# Reshaping a nanobody against a Protofrankia chaperone

The starting design was a 113-residue nanobody set against the nitrate reductase molybdenum cofactor assembly chaperone of Protofrankia, or possibly one domain of it. Every structure and outcome here is a model's prediction, plausible but untested by experiment.

Target: MSLISPGGPRPPATPPAVAERLRGWIRDALGLDGEVTVLVTQLACTEPGCPPVETVLAALPQAGRRSVTLPGPAADLTEVEVRRAFHLSGDLHAH

Starting nanobody: QVQLQESGGGLVQAGGSLRLSCAASGNIDSFRSAGWYRQAPGKEREFVAAIYGSGSTDYADSVKGRFTISRDNAKNTVYLQMNSLKPEDTAVYYCASGVRDYWGQGTQVTVSS

Predicted structure:
Amino acid sequence: MSLISPGGPRPPATPPAVAERLRGWIRDALGLDGEVTVLVTQLACTEPGCPPVETVLAALPQAGRRSVTLPGPAADLTEVEVRRAFHLSGDLHAH
Amino acid sequence: QVQLQESGGGLVQAGGSLRLSCAASGNIDSFRSAGWYRQAPGKEREFVAAIYGSGSTDYADSVKGRFTISRDNAKNTVYLQMNSLKPEDTAVYYCASGVRDYWGQGTQVTVSS
């Protein structure tokens, strides 16, 4: 009668302690103060070749907007991975 | 609202050294994290090194062990010490704030054989 869906359950919400840790790393990596909005969100991905969970990290300073998406759950991210993601993302051209 | 001024570029033979400087003025809180980037002719701009408010540093794999980023908070200046230079290091070098909303104008580094 009941069928288990092949896509599985949605990923869990980011635990508050994990989110707080990641926000601190993002602020340090980008040189942001505590007033700047920083977001940590997990997404489910079901496309072929896509990791089942991705983590979106975003910062919304007064000037410049930065967002990166990393494979895997937020709890598994390391500080080095967060820093490198922000170095390698976005438009590097001076305007 | 920070202004960045790079200096220290030039022509150097392979194996030589240069020290780049990036002096910040204005709202220096916007420069608590800083990075060096470079762009060689015909290539996209790439990350070289970063220094964070915590004092931690990161380097591109291609420069680890040869380049050192540092900061003098009294002078609001970030440095890039470049040793054992190779022709592949030839590029315009830019400093930028951590968010990359403020950039210097660039300083040319040319490494000849």

Numbering runs sequentially along each chain rather than following an antibody scheme. The nanobody's CDR1 and CDR2 met helical parts of the target around Asp28, Arg83 and His87, while CDR3 reached target Leu30, Leu32 and Arg66. Framework residues Tyr37, Arg45 and Trp103 gathered around Leu92 in the target's tail, and Phe47 rested on target His87. Each mutant carried one replacement in the nanobody and was compared with the incumbent, the best design so far.

## 1. D58Y

Asp58, in CDR2, lay against target Arg83 and formed a salt bridge with it. With tyrosine there, predicted binding was weaker. The nanobody adopted a different pose, with Tyr58 touching target Pro73 and hydrogen-bonding to Asp76. A bulky, neutral ring probably suited the space beside Arg83 less well than a short acid.

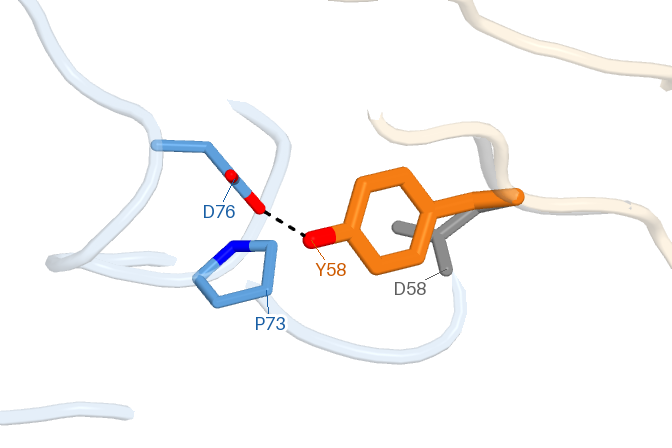
D58Y near target Pro73 and Asp76, with the old binder laid onto the new pose; close-ups show old side chains in gray, new ones in orange and target residues in blue. These views use one predicted model apiece and draw its polar contacts as dashes; the text counts only contacts that most of the models share.

## 2. V99P

Val99, in CDR3, touched target Leu30 and Leu32, and its backbone hydrogen-bonded to Leu30 and Arg66. Proline was predicted to be harmful. It kept the Leu30 packing and the Arg66 bond but lost the other contacts. Proline lacks an amide hydrogen and restricts the backbone, which may have hindered the loop's fit.

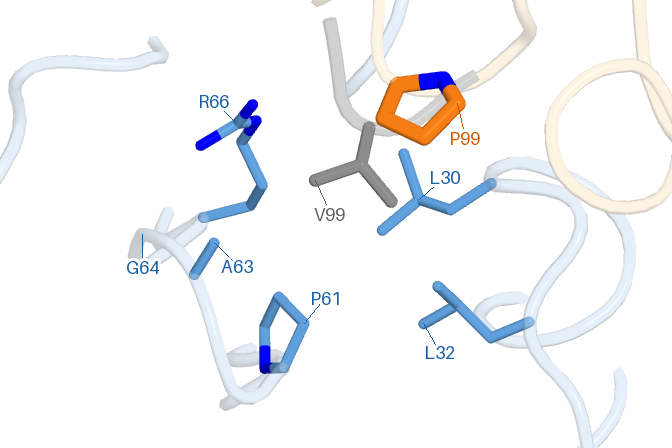
V99P with target Leu30, Leu32, Pro61 and Arg66.

## 3. Y52D

Tyr52, in CDR2, nestled among target Asp28, Ala29, Arg83 and His87, hydrogen-bonding to the last. Predicted affinity decreased sharply with aspartate, and no reliable pose emerged. The replacement probably cost nonpolar packing while bringing a negative charge close to Asp28.

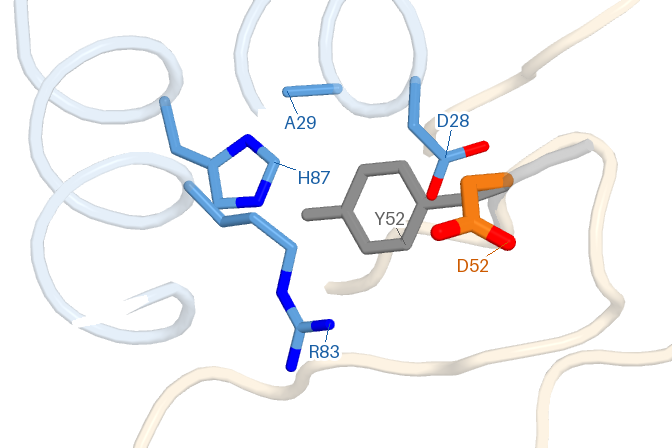
Y52D laid onto the earlier pose, with target Asp28, Ala29, Arg83 and His87.

## 4. D101M

Asp101, in CDR3, only grazed target Ala63. Methionine was computed to be unfavorable, and the model could not place the mutant with confidence. So marginal a contact does not explain the result.

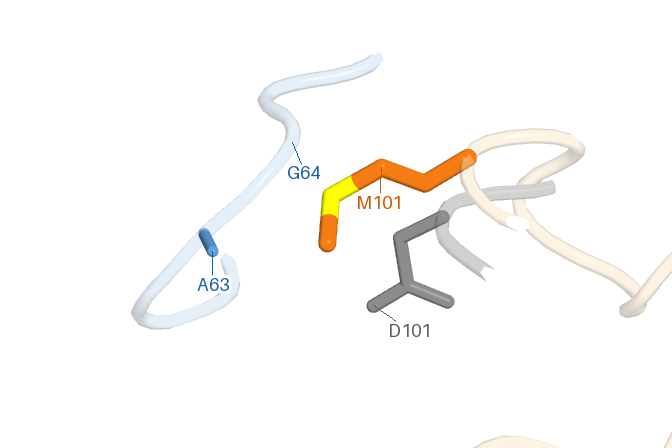
D101M near target Ala63 and Gly64.

## 5. Y52R

Arginine took the place of Tyr52, whose ring spanned the target's Asp28 and Arg83 helices. The predicted effect was strongly negative, leaving the pose uncertain. Arginine could in principle pair with Asp28, but it would also approach Arg83. This site seemed to reject either charge.

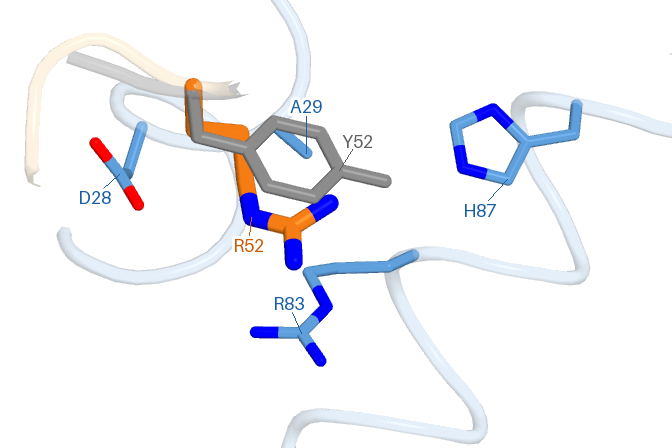
Y52R laid onto the earlier pose, with target Asp28, Ala29, Arg83 and His87.

## 6. S33W

Ser33, in CDR1, hydrogen-bonded to the backbone of target Asp28. Tryptophan made predicted binding much weaker, with no dependable pose. A serine that reaches the target's main chain probably leaves little room for a large ring system.

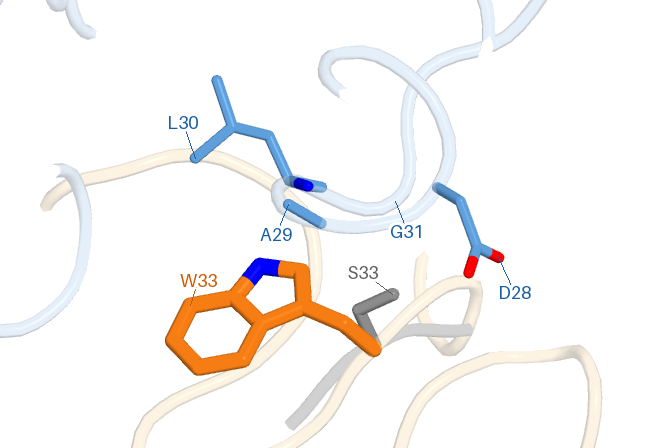
S33W laid onto the earlier pose, with target Asp28 through Gly31.

## 7. D101Y

Tyrosine replaced Asp101, at the fringe of the interface near target Ala63. The change was predicted to be harmless, and the incumbent stayed. Tyr101 leaned on Ala63, while nanobody Tyr37 gained a hydrogen bond to target His87 and Phe47 reached Leu88. However, nanobody Arg45 let go of target Leu92, and Val99 lost its bond to Leu30. Gains and losses may have cancelled.

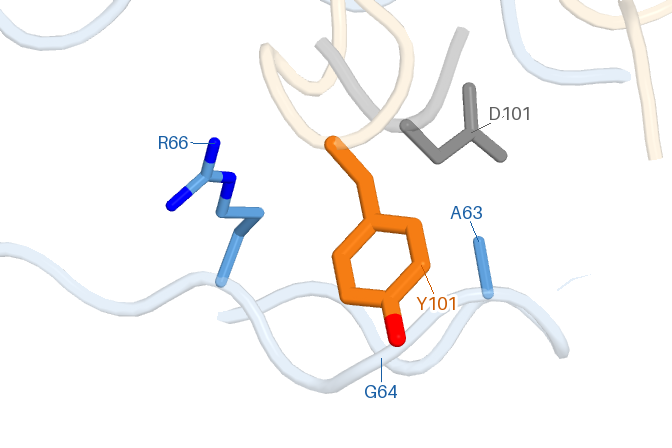
D101Y with target Ala63, Gly64 and Arg66.

## 8. S33E

Ser33, the CDR1 partner of target Asp28's backbone, became glutamate. This was computed to be highly unfavorable, and the mutant found no convincing pose. Like tryptophan, glutamate was probably too large, and its charge would face backbone carbonyls and the acidic Asp28.

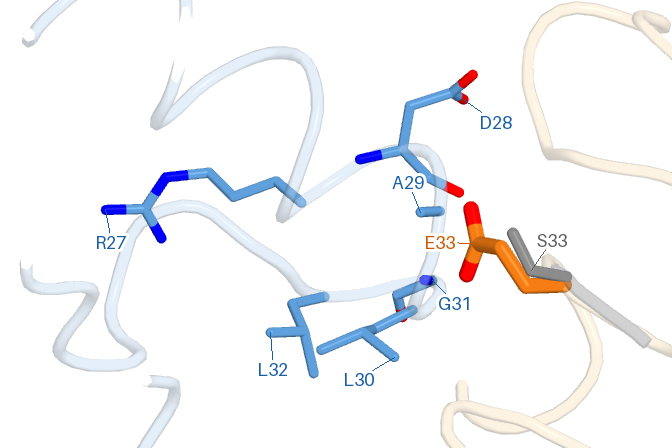
S33E laid onto the earlier pose, with target Arg27 through Leu32.

## 9. D101L

Leucine was substituted for Asp101, which scarcely met target Ala63. Predicted affinity decreased, and the placement became unreliable. The contacts do not show why tyrosine was tolerated here when leucine and methionine were not.

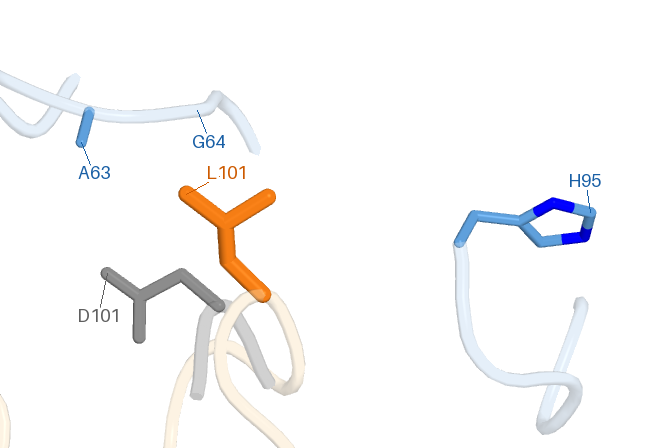
D101L near target Ala63, Gly64 and His95.

## 10. Y52F

This replacement removed the Tyr52 hydroxyl, which had bonded to target His87. Predicted binding was essentially unchanged, so the incumbent remained. Phe52 packed against the same residues, suggesting that the hydroxyl was dispensable. Nanobody Phe47 reached target Leu88, Gly53 bonded to Asp28, and Ser56 bonded to Arg83. Meanwhile, nanobody Asp58 lost its salt bridge and Val99 left target Leu30.

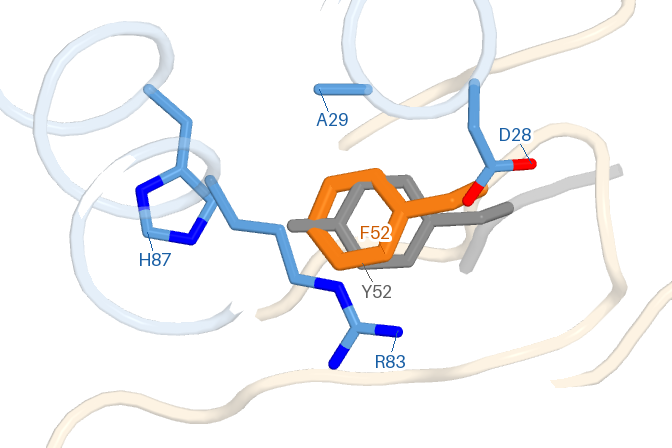
Y52F with target Asp28, Ala29, Arg83 and His87.

## 11. V99Y

Val99, beside target Leu30 and Leu32, was enlarged to tyrosine. The predicted effect was neutral, and the mutant was not kept. Tyr99 retained those neighbors, added packing with target Pro61, Gly64 and Arg66, and hydrogen-bonded to the backbone of Ala59, Gly64 and Arg66. Nanobody Arg100 lost its bond to target His87. There was evidently room here, although extra contacts alone brought no predicted gain.

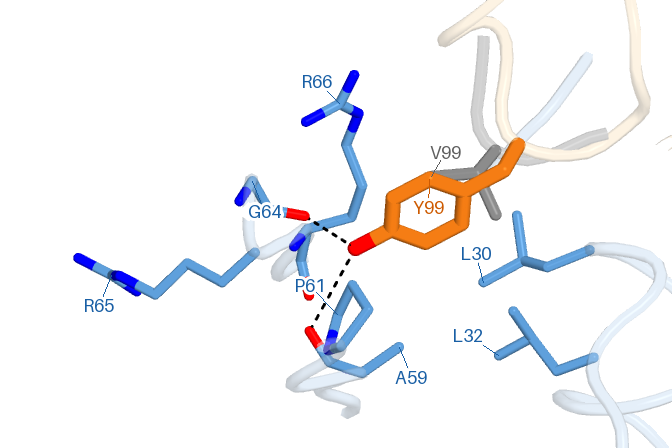
Y99 in the V99Y mutant, with target Leu30, Leu32, Ala59, Pro61, Gly64 and Arg66.

## 12. D58W

Tryptophan replaced Asp58, the salt-bridge partner of target Arg83. It was predicted to be very harmful, and no pose was trustworthy. Since Y52F had lost that bridge without penalty, bulk probably contributed to the trouble with both aromatic replacements at position 58.

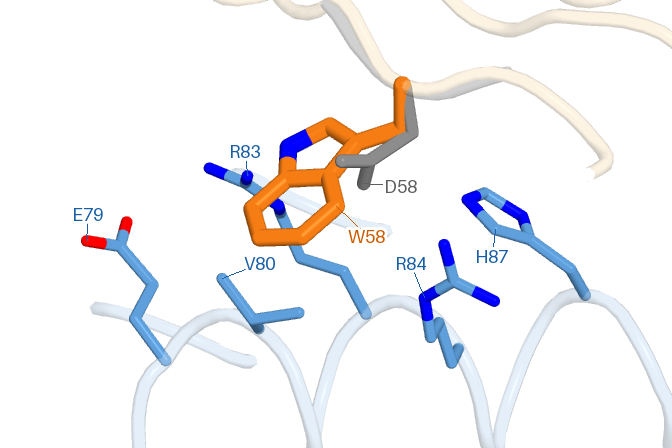
D58W laid onto the earlier pose, with target Val80, Arg83, Arg84 and His87.

## 13. Y52L

Leucine replaced the Tyr52 ring that lay among target Asp28, Ala29, Arg83 and His87. Predicted binding was stronger, and Y52L became the incumbent. Leu52 kept these neighbors except His87, which now hydrogen-bonded to nanobody Asp58. Nanobody Gly53 gained a backbone bond to target Asp28 and Phe47 reached Leu88, although Val99 slipped off Leu30 and Leu32. A smaller nonpolar side chain may have let CDR2 settle more snugly without introducing a charge.

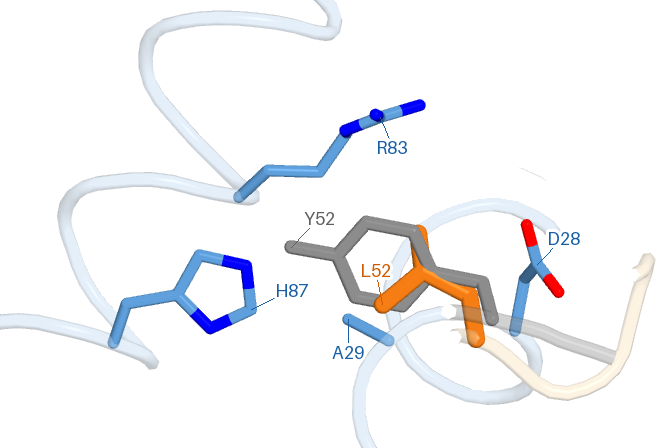
Y52L with target Asp28, Ala29, Arg83 and His87.

## 14. R100G

Arg100, in CDR3, touched target Leu92 and hydrogen-bonded to the backbone of His87 and Ser89, while sitting near the like-charged Arg66. With glycine, predicted affinity decreased steeply and the pose could not be established. Losing those contacts, and perhaps loosening the loop, apparently outweighed any relief from repulsion.

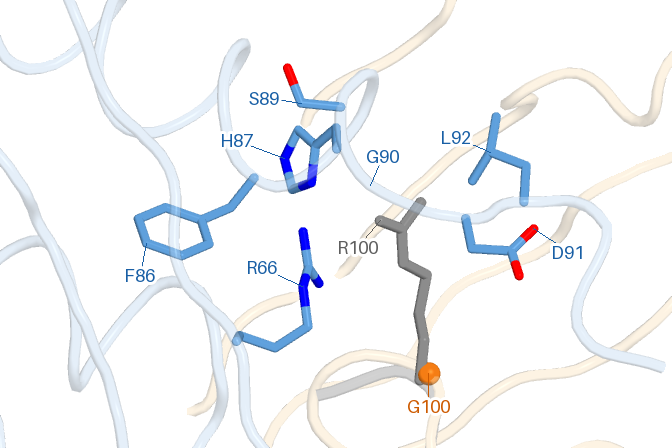
R100G laid onto the earlier pose, with target Arg66, His87, Ser89 and Leu92.

## 15. V99M

In the incumbent, Val99 rested on target Pro61 and Arg66, with a backbone hydrogen bond to the latter. Methionine was computed to be favorable and was carried forward with Y52L. Met99 gave up that bond but packed against Leu30, Leu32, Pro61, Arg65 and Arg66, while nanobody Trp103 reached target His95. Its flexible chain probably fitted this patch better than short valine or the rigid rings tried earlier, though those were tested before Y52L.

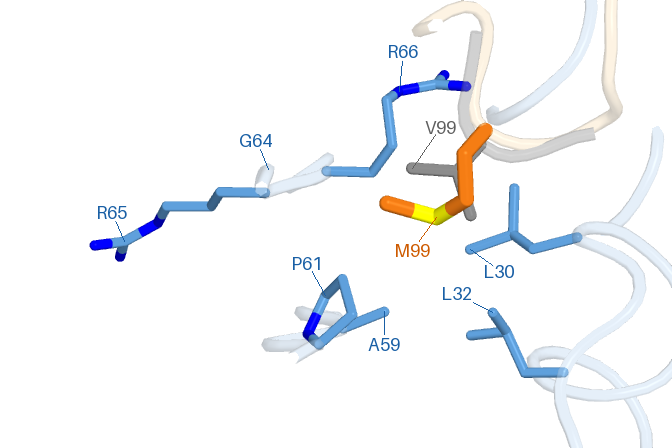
V99M with target Leu30, Leu32, Pro61, Arg65 and Arg66.

## 16. G98D

Gly98, in CDR3, made a backbone hydrogen bond to target Arg66. Aspartate had a strongly negative predicted effect and yielded no credible pose. Despite the nearby positive charge, there may have been no room for a side chain, or the loop may have needed glycine's backbone freedom.

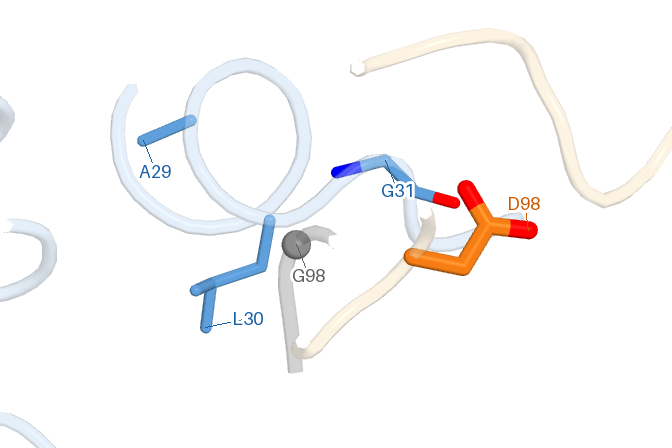
G98D near target Ala29, Leu30 and Gly31.

## 17. G53M

Gly53, in CDR2, hydrogen-bonded to target Asp28 through its backbone. Methionine was predicted to be helpful and joined Y52L and V99M in the incumbent. Met53 preserved the bonding and added packing against Asp28, Gly31 and Leu32. Nanobody Ser33 traded its packing on target Leu30 for hydrogen bonds to the backbone of Leu30 and Gly31. The new side chain probably covered free surface where the helix gave way to a loop.

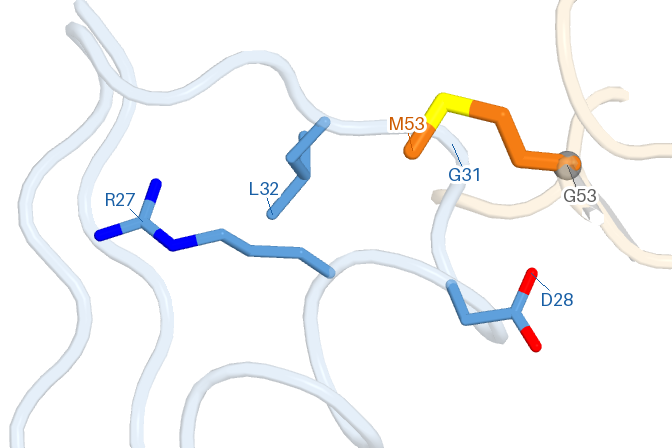
G53M with target Arg27, Asp28, Gly31 and Leu32.

## 18. G98L

Gly98 now only brushed target Ala29, Leu30 and Arg66. Predicted binding was far weaker with leucine, and the model settled on no firm pose. With both charged and nonpolar replacements faring badly, space or backbone shape seemed the likelier constraint.

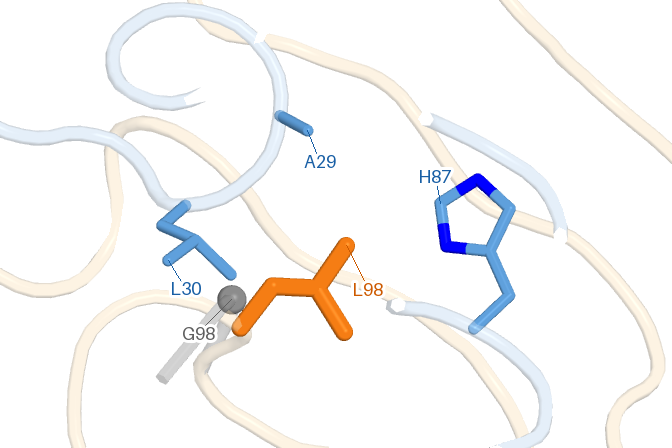
G98L laid onto the earlier pose, with target Ala29, Leu30 and His87.

## The final design and what the target wants

The best design was Y52L+G53M+V99M. Its predicted binding was much stronger than that of the starting nanobody, and its interface was modelled with confidence.

Final nanobody: QVQLQESGGGLVQAGGSLRLSCAASGNIDSFRSAGWYRQAPGKEREFVAAILMSGSTDYADSVKGRFTISRDNAKNTVYLQMNSLKPEDTAVYYCASGMRDYWGQGTQVTVSS

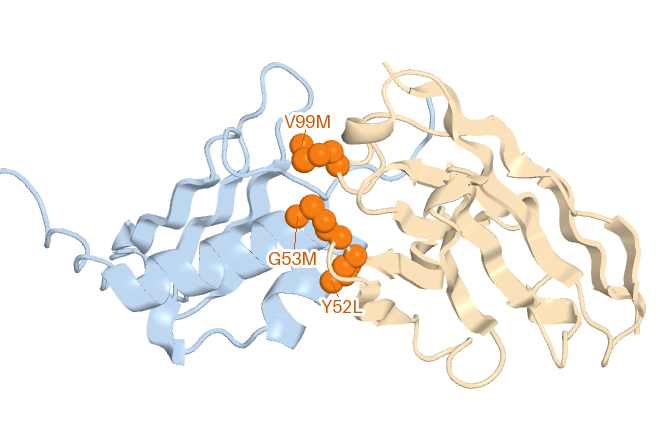
The whole final complex, with the target pale blue, the nanobody pale orange and the side chains that differ from the start as orange spheres.

The predictions favored nonpolar, nonaromatic side chains at three nanobody positions. Leucine at 52 sat between target Asp28, Ala29 and Arg83. Methionine at 53 covered Gly31 and Leu32, and methionine at 99 bridged the Leu30 and Pro61 regions.

Around these, the predictions favored keeping a small hydrogen-bonding serine at 33, aspartate at 58 for target Arg83 and His87, glycine at 98, and arginine at 100 for the backbone of target His87 and Ser89. Nanobody Ser54 also bonded to target Asp28, Phe47 covered His87 and Leu88, and Tyr37, Arg45 and Trp103 enclosed Leu92, but these positions were never varied.

The modelled outcomes argued against charge at 52, large side chains at 33 and 58, proline at 99, replacing Gly98 and stripping away the Arg100 side chain. Nothing tried at the peripheral position 101 improved predicted binding.